User: A lysine on one of the target's helices lies between a tyrosine, a valine and an aspartate of an antibody Fv. The target is an FeS cluster biogenesis domain-containing protein from Lactobacillaceae.

Target: MKITITDAAKSKIKNRLNGEYKLLLNFDDGVGNYSDVGSCAIGISFDLLAVKPEDNDPAFDDSLDSDLGPIYIKGYSKSYLDQGLKLDVNYNELVLKGDAGMLDGNVALKDER

Starting Fv: VH: QVQLQESGPGLVAPSQSLSITCTVSGFSLRSYNINWVRQPPGKGLEWLGMIRASGSTAYNSALKSRLSISKDNSKSQVFLKMNSLHTDDTARYYCARQLLSFLLYWGQGTTLTVSS VL: DIVLTQSPASLSASVGETVTITCRASGNISVDLAWYQQKQGKSPQLLVYYVDLLKDGVPSRFSGSGSGTQYSLKINSLQPDDFGSYYCQHGEFDSVTFGGGTKLEIK

This is the structural model for those sequences.
């Protein structure tokens, strides 16, 4: 599965982050090291996380192909992802889109290194 | 420690086929993209292609008809195959691990000479 | 496809001088521009990524800059260890492109 990252989104990621990292598209559902226990009751929400390249969270067992290399995901979160995935910027926020439209209008970019 | 090591035949006749192996350690091929780059003697770097963590591939459009990249995740090996060799394919061949859109870790390279 | 044109192709300079190498893209590239150093007989090594970010351990006398279609690598106060070849690189989803290289030689 592929995710397109627009020039605007790449610039926002670059401007927020220095050094070495890999990227996680975190379905914020209370599972894994980067989700709060209560998150799974609130509906569909995603974060974009920067983690150390050597970090390993077993919950992130799958990935999306991108021109920034693999974007790691919880494999079961694919059921909430559409075809034609795009990470973009709207009103100075990262947004996640698919072929059917907006998936998340506010994707938080968090440095978890 | 992240390491990549290329190995190949060294010398091959024209029209034959090439197989070069990149053996990796310190990371999983399931988690990273691997790129192949060559450098003819005294010349610049030429990207050949990549195999992604997912197993999908991309190739240099000028060489695509002659190239095949595959991997064995369990053996930590990536394979570059090239058919119908020419003397112009004489080069040092590198594999490199990608981080973001950049090539951070490189092997030492292996030299291929295509000659009668 | 994006083509990267480096200039100059070769450059002679003395230790202590400041040099600038340029990389021109055939179309707009956002932030996916890197610089590599290759010393004689060695593998390329990443120096600069995202146009202007130094890889850990690279001396601060190296700097990258640029936007749109024009990018530069500047080396202040050249040291003996800086002589070698330099390449710019741009990556897209299905392709990676290198500039033609710049050979930096001691005068």
């Amino acid at each position: 599965m592929k995710i397109t990252i627009t020039d605007a989104a790449k610039s926002k990621i670059k401007n927020r982050l220095n050094g070495e990292y890999k990227l996680l598209l975190n379905f914020d559902d209370g599972v894994g090291n980067y989700s709060d226990v209560g998150s799974c009751a609130i509906g569909i929400s995603f974060d974009l996380l920067a983690v150390k390249p050597e970090d390993n969270d077993p919950a992130f067992d799958d990935s999306l192909d991108s021109d920034l290399g693999p974007i790691y995901i919880k494999g079961y979160s694919k059921s909430y992802l559409d075809q034609g995935l795009k990470l973009d910027v709207n009103y100075n926020e990262l947004v996640l889109k698919g072929d059917a439209g907006m998936l998340d209008g506010n994707v938080a970019l968090k440095d978890e290194r | 420690q992240v390491q990549l090591q290329e190995s190949g035949p060294g010398l091959v006749a024209p029209s034959q086929s090439l197989s070069i192996t990149c053996t990796v350690s310190g990371f999983s091929l399931r988690s990273y993209n691997i790129n192949w780059v060559r450098q003819p003697p005294g010349k610049g770097l030429e990207w050949l292609g990549m195999i992604r963590a997912s197993g999908s591939t991309a190739y240099n459009s000028a060489l695509k008809s002659r190239l095949s990249i595959s991997k064995d995740n369990s053996k930590s090996q990536v394979f570059l195959k090239m058919n119908s060799l020419h003397t112009d394919d004489t080069a040092r061949y590198y594999c490199a691990r990608q981080l973001l859109s950049f090539l951070l870790y490189w092997g030492q390279g292996t030299t291929l000479t295509v000659s009668s | 496809d994006i083509v990267l044109t480096q200039s100059p192709a070769s450059l002679s300079a003395s230790v202590g001088e400041t040099v600038t190498i340029t990389c021109r893209a055939s179309g707009n590239i956002s932030v996916d521009l890197a610089w590599y150093q290759q010393k004689q007989g060695k593998s390329p090594q990443l120096l600069v990524y995202y146009v202007d970010l130094l890889k850990d351990g690279v001396p601060s006398r190296f700097s990258g800059s640029g936007s749109g279609t024009q990018y530069s690598l500047k080396i202040n106060s050249l040291q003996p260890d800086d002589f070698g070849s330099y390449y710019c690189q741009h990556g897209e989803f299905d392709s990676v492109t290198f500039g033609g290289g710049t050979k930096l030689e001691i005068k």

How should I read its mutations?

Model: Every structure and binding effect here is a computational prediction, with nothing measured. Numbering is sequential along each chain. HC and LC mark the antibody's heavy and light chains, and unmarked residues are the target's. Each round is compared with the incumbent, the best design so far.

User: LC Val31 touches Lys10 and Lys14, LC Tyr50 touches Lys14, and LC Phe93 covers Lys2, Asp65, Ser66 and Asp67. What do LC V31M, Y50G and F93I do to binding?

Model: They greatly impair predicted binding. No reliable pose emerges, perhaps because two aromatic surfaces vanish together.

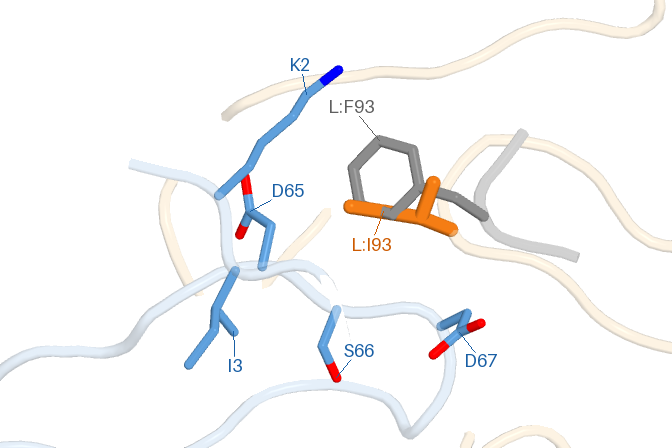
LC F93I near Lys2 and Asp65 to Asp67, with the old side chain gray, the new one orange and the target blue. These views use one predicted model apiece and draw its polar contacts as dashes; the description keeps to bonds found in a majority of the models.

User: LC Asp52 forms a salt bridge with Lys14. Is LC D52Y, with LC Y50I and F93W, a gain or a loss?

Model: Seemingly a large loss, with no dependable modelled pose. Removing both a ring and a countercharge beside Lys14 may contribute.

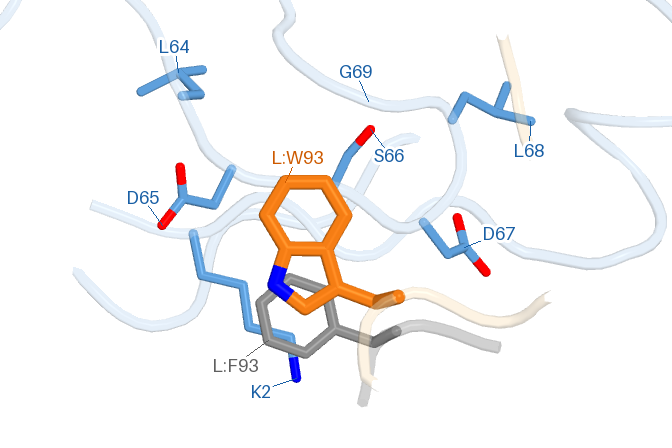
LC F93W laid onto the earlier pose, near Lys2 and Leu64 to Gly69.

User: HC Ser31 hydrogen-bonds to Tyr72 through its backbone, and HC Leu99 touches Glu20 and Pro53. Do HC S31P and L99I reduce affinity?

Model: Yes, predicted affinity falls. The proline keeps the bond and rests against Tyr72, but the isoleucine loses Glu20, possibly the costlier change.

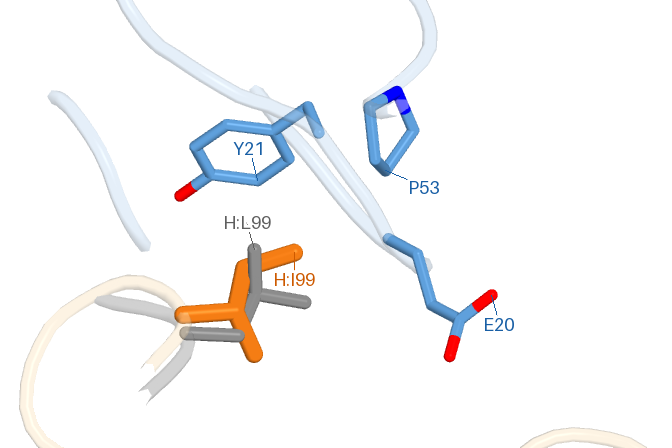
HC L99I beside Glu20, Tyr21 and Pro53.

User: HC Arg52 lies against Asp65. Would HC R52A, with LC V31L and Y50W beside Lys14, compromise the hold?

Model: Unlikely; the modelled hold tightens, making this the incumbent. HC Ala52 only grazes Asp65, but LC Leu31 adds Ser11. LC Trp50 adds Ile13, Leu68 and a backbone hydrogen bond to Lys14. Larger side chains plausibly cover this greasy patch better, though no mutation is isolated.

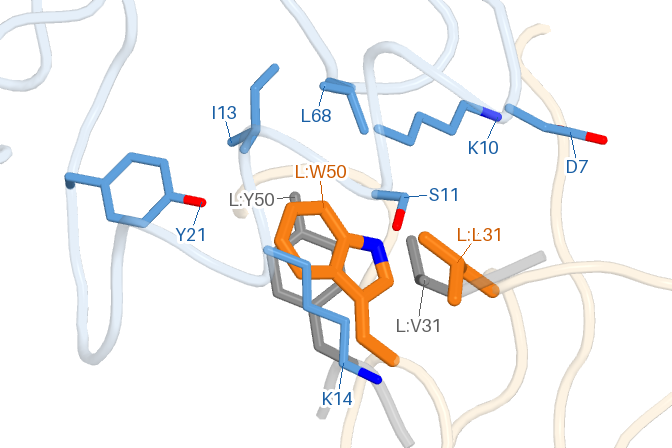
LC Y50W and V31L around Lys10, Ile13, Lys14 and Leu68.

User: LC Tyr49 hydrogen-bonds to Gly19's backbone, and LC Phe93 now has a backbone bond to Asp67. What do LC Y49F and F93Q do?

Model: They sharply impair predicted binding. The Gly19 bond goes, as does one between HC Tyr105 and Glu20. The glutamine keeps the ring's partners, so contacts explain the size of the drop poorly.

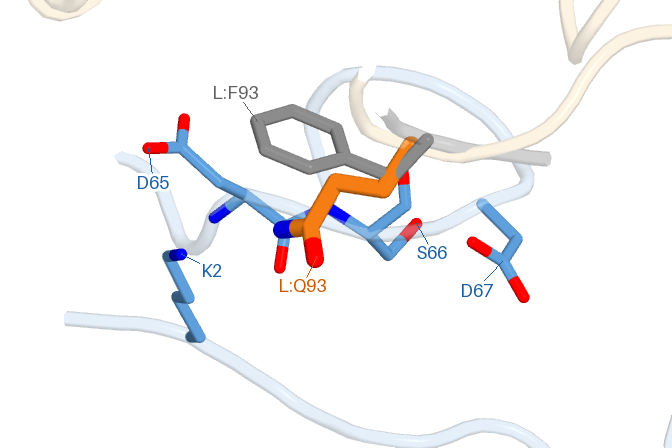
LC F93Q beside Lys2, Asp65, Ser66 and Asp67.

User: HC Tyr32 bonds to Pro53's backbone, HC Ser54 bonds to Asp65, and HC Ser101 skims Asp67 and Leu68. Are HC Y32W, S54A and S101K a gain or a loss?

Model: Seemingly a heavy loss, and the prediction finds no settled pose. Deleting two hydrogen-bonding hydroxyls may be responsible.

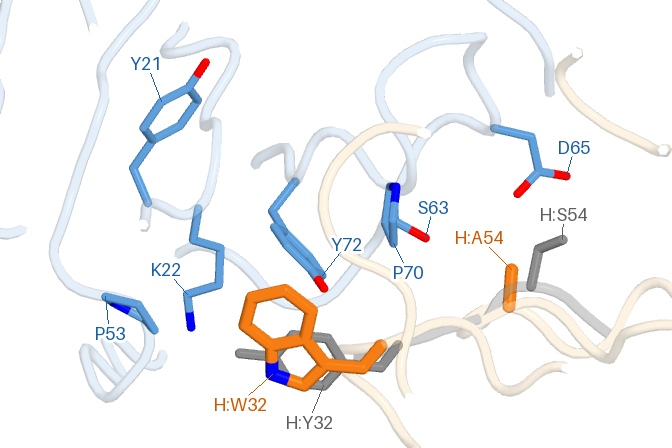
HC Y32W and S54A near Pro53, Asp65 and Tyr72.

User: HC Ser31 meets Tyr72, LC Leu31 spans Lys10, Ser11 and Lys14, and LC Asp52 pairs with Lys14. Do HC S31F with LC L31M and D52V reduce affinity?

Model: Yes, computed affinity drops. The phenylalanine adds Asp61, but the methionine merely brushes Lys14 and the valine loses the salt bridge. A looser grip on the helix probably outweighs the addition.

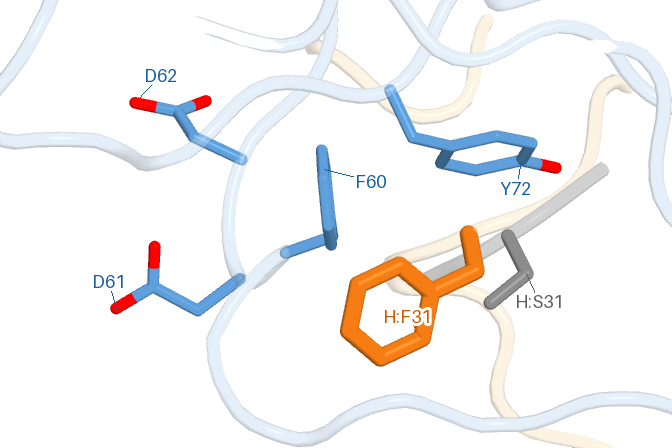
HC S31F near Asp61 and Tyr72.

User: LC Trp50 covers Ile13, Lys14 and Leu68. Would LC W50T, with HC S31Y beside Tyr72, compromise the hold?

Model: Yes, severely in the prediction, which leaves the pose uncertain. Threonine is probably too small to replace the indole.

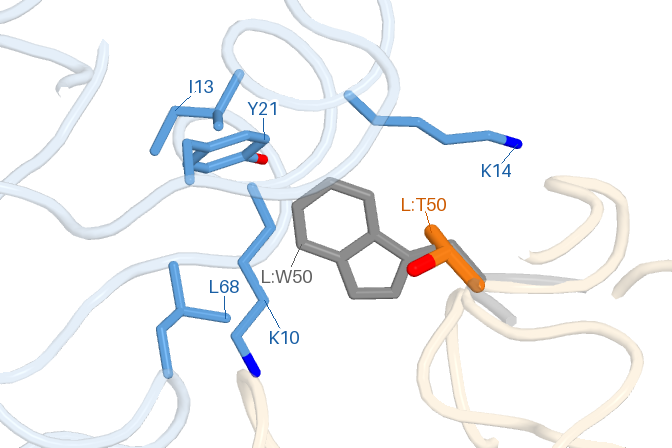
LC W50T laid onto the earlier pose, near Ile13, Lys14 and Leu68.

User: HC Asn33 skirts Gly69 and Pro70, and LC Leu53 touches Lys14. What do HC N33D with LC W50Y and L53N do?

Model: They strongly impair predicted binding, and no trustworthy pose remains. The smaller ring may matter, as may a new negative charge near an acidic loop.

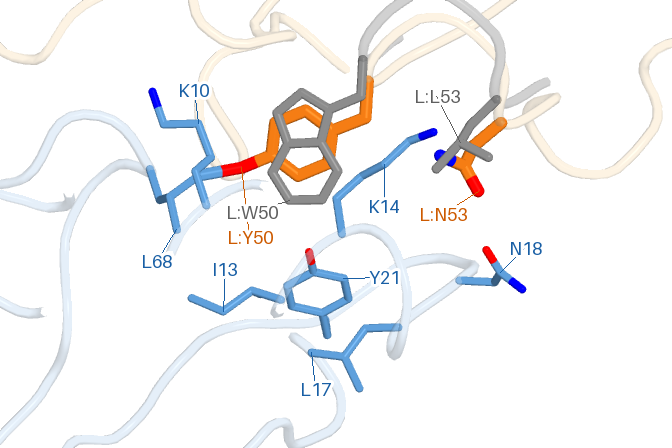
LC W50Y and L53N near Ile13, Lys14 and Asn18.

User: HC Leu99 touches Glu20, HC Leu100 touches Tyr21 and bonds backbone to backbone with Gly69, and LC Ser30 meets Asp7. Are HC L99H and L100Y with LC S30Y a gain or a loss?

Model: Seemingly a major loss, without a credible modelled pose. A tyrosine might crowd the space by Tyr21, but the cause is unresolved.

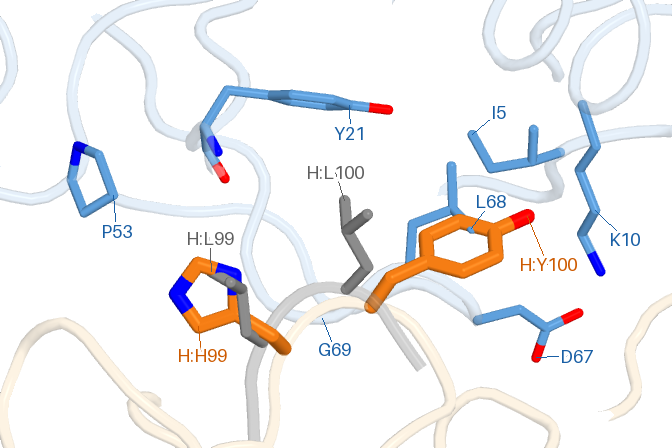
HC L100Y and L99H laid onto the earlier pose, near Tyr21, Leu68 and Gly69.

User: Do LC S30G and Y49Q, at the Asp7 and Gly19 contacts, reduce affinity?

Model: No, predicted affinity stays about level, and the incumbent stands. Both contacts fade while HC Leu99 gains Pro53 and HC Leu100 gains Leu23. Those two LC contacts seem dispensable or compensated.

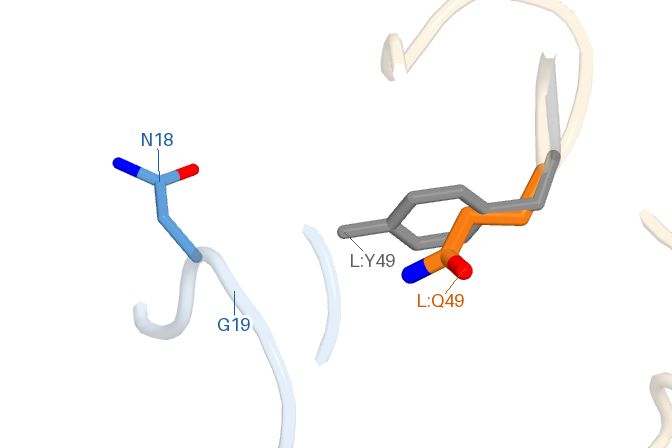
LC Y49Q beside Asn18 and Gly19.

User: Would LC L31V and W50Y against the helix, with HC N33D by Pro70, compromise the hold?

Model: Yes, the predicted hold weakens greatly and the pose is unresolved. The starting design tolerates both LC residues, so the aspartate, or its combination with HC Ala52, is also suspect.

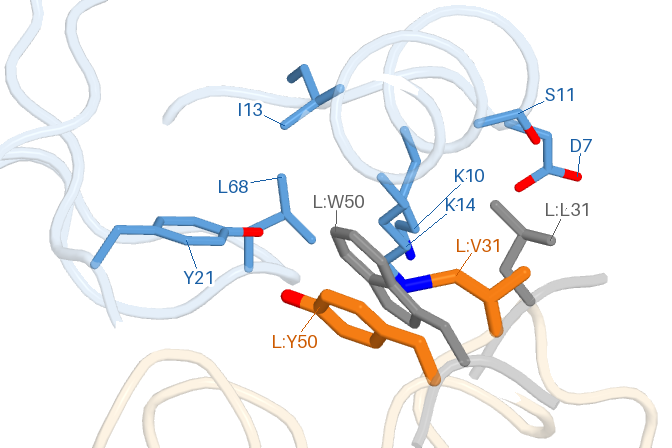
LC W50Y and L31V around Lys10, Lys14 and Leu68.

User: LC Glu92 grazes Asp67, and LC Phe93 covers Asp65 to Asp67. What do LC E92H and F93R do?

Model: They markedly impair predicted binding. The histidine meets Asp67 and the arginine keeps the loop contacts, but its charge approaches Lys2. Repulsion may add to the cost of losing the phenyl ring.

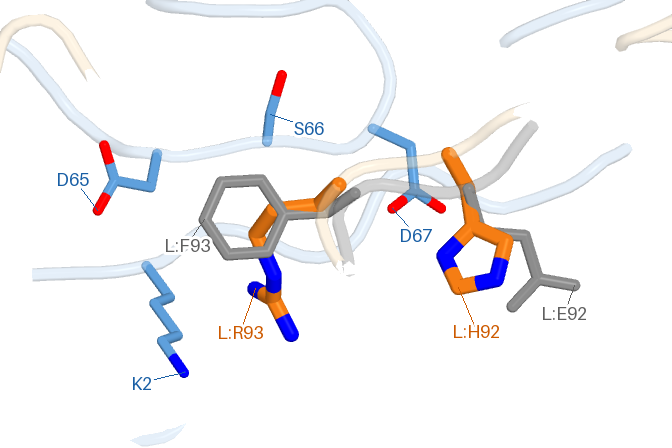
LC F93R and E92H near Lys2 and Asp65 to Asp67.

User: LC Asp32 forms a salt bridge with Lys10. Is LC D32E, with HC N33F by Pro70 and HC S54Y at Asp65, a gain or a loss?

Model: Seemingly a steep loss, with no convincing modelled pose. Two rings may not fit where small polar residues sit.

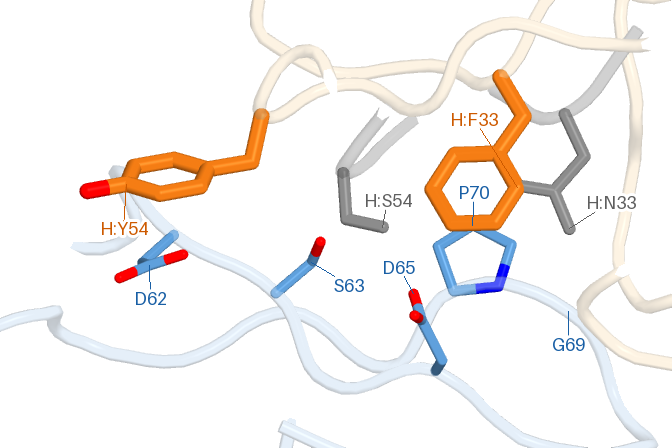
HC S54Y and N33F near Asp65, Gly69 and Pro70.

User: HC Leu99 touches Glu20, and LC Tyr49 bonds to Gly19. Do HC L99W and LC Y49D reduce affinity?

Model: No, predicted affinity rises, and this becomes the incumbent. The tryptophan spans Gly19, Glu20 and Tyr21 and hydrogen-bonds to Tyr21's backbone, while HC Arg97 gains a salt bridge with Glu20. LC Asp49 makes no lasting contact, so the indole, offering both surface and a donor, is the likelier cause.

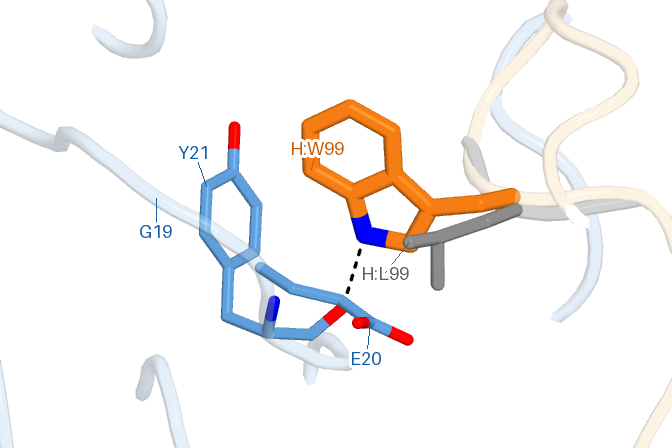
HC L99W against Gly19, Glu20 and Tyr21.

User: HC Ala52 grazes Asp65, LC Asp49 is unengaged, and LC Leu53 touches Lys14. Would HC A52R with LC D49Y and L53N compromise the hold?

Model: Unlikely; the modelled hold tightens, giving a new incumbent. The two reversions restore the Asp65 contact and the Gly19 bond, and LC Asn53 hydrogen-bonds to Lys14. These may share the credit, despite lost bonds elsewhere. The asparagine also appears in round nine, so its effect may depend on its company.

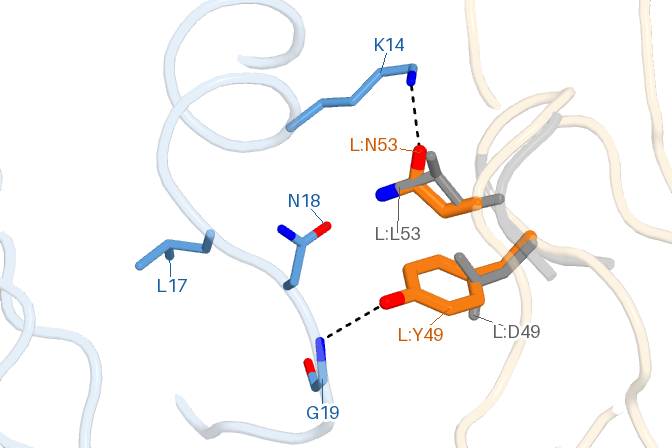
LC L53N and D49Y near Lys14, Asn18 and Gly19.

User: HC Tyr32 now lightly touches Lys22, Pro53, Pro70 and Tyr72, while LC Asp52 and LC Asn53 engage Lys14. What do HC Y32M with LC D52N and N53T do?

Model: They leave predicted binding about unchanged, so the incumbent stays. The methionine and threonine make only glancing contacts. LC Asn52 hydrogen-bonds to Lys14, which may compensate for the lost salt bridge.

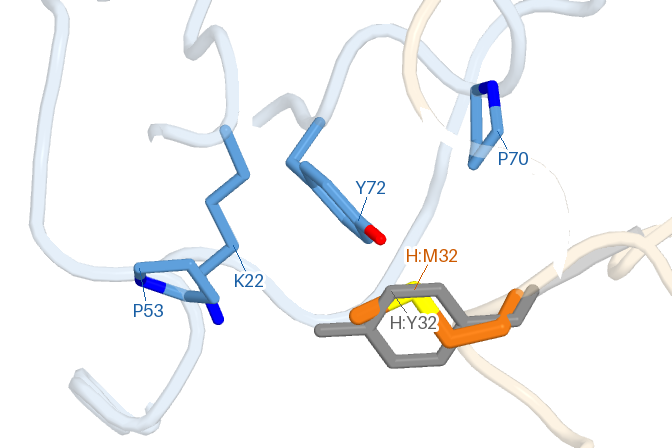
HC Y32M near Lys22, Pro53, Pro70 and Tyr72.

User: Which design is best overall?

Model: The one from round sixteen, carrying HC L99W and LC V31L, Y50W and L53N. It is predicted to bind far better than the start, with a confidently modelled interface.

Final Fv: VH: QVQLQESGPGLVAPSQSLSITCTVSGFSLRSYNINWVRQPPGKGLEWLGMIRASGSTAYNSALKSRLSISKDNSKSQVFLKMNSLHTDDTARYYCARQWLSFLLYWGQGTTLTVSS VL: DIVLTQSPASLSASVGETVTITCRASGNISLDLAWYQQKQGKSPQLLVYWVDNLKDGVPSRFSGSGSGTQYSLKINSLQPDDFGSYYCQHGEFDSVTFGGGTKLEIK

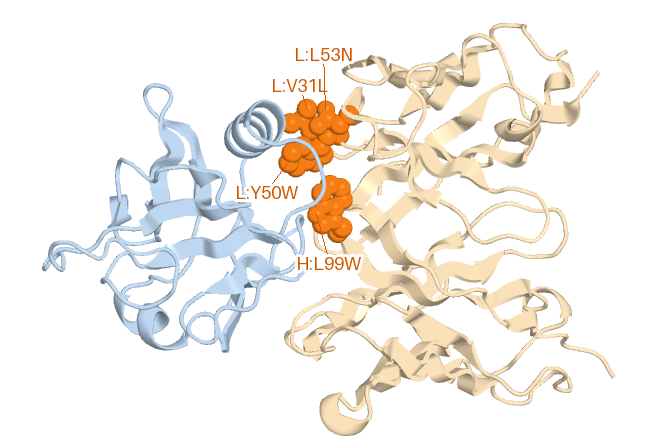
The final complex, with the target pale blue, the binder pale orange and side chains differing from the start as orange spheres.

User: What does this target want from a binder?

Model: The predictions favor broad tryptophan rings at two places: LC Trp50 over Ile13, Lys14 and Leu68, and HC Trp99 along Gly19 to Tyr21. LC Leu31 and HC Leu100 add hydrophobic surface beside them.

They also favor polar partners for the target's charges: LC Asp32 for Lys10, LC Asp52 and LC Asn53 for Lys14, HC Arg97 and HC Tyr105 for Glu20, and the small hydroxyls of HC Ser54 and HC Ser56 for Asp65.

They disfavor replacing LC Phe93, shrinking LC Trp50, making LC Asp52 hydrophobic, or putting acid or bulk at HC Asn33. Since the mutations all come in groups, each preference remains an inference.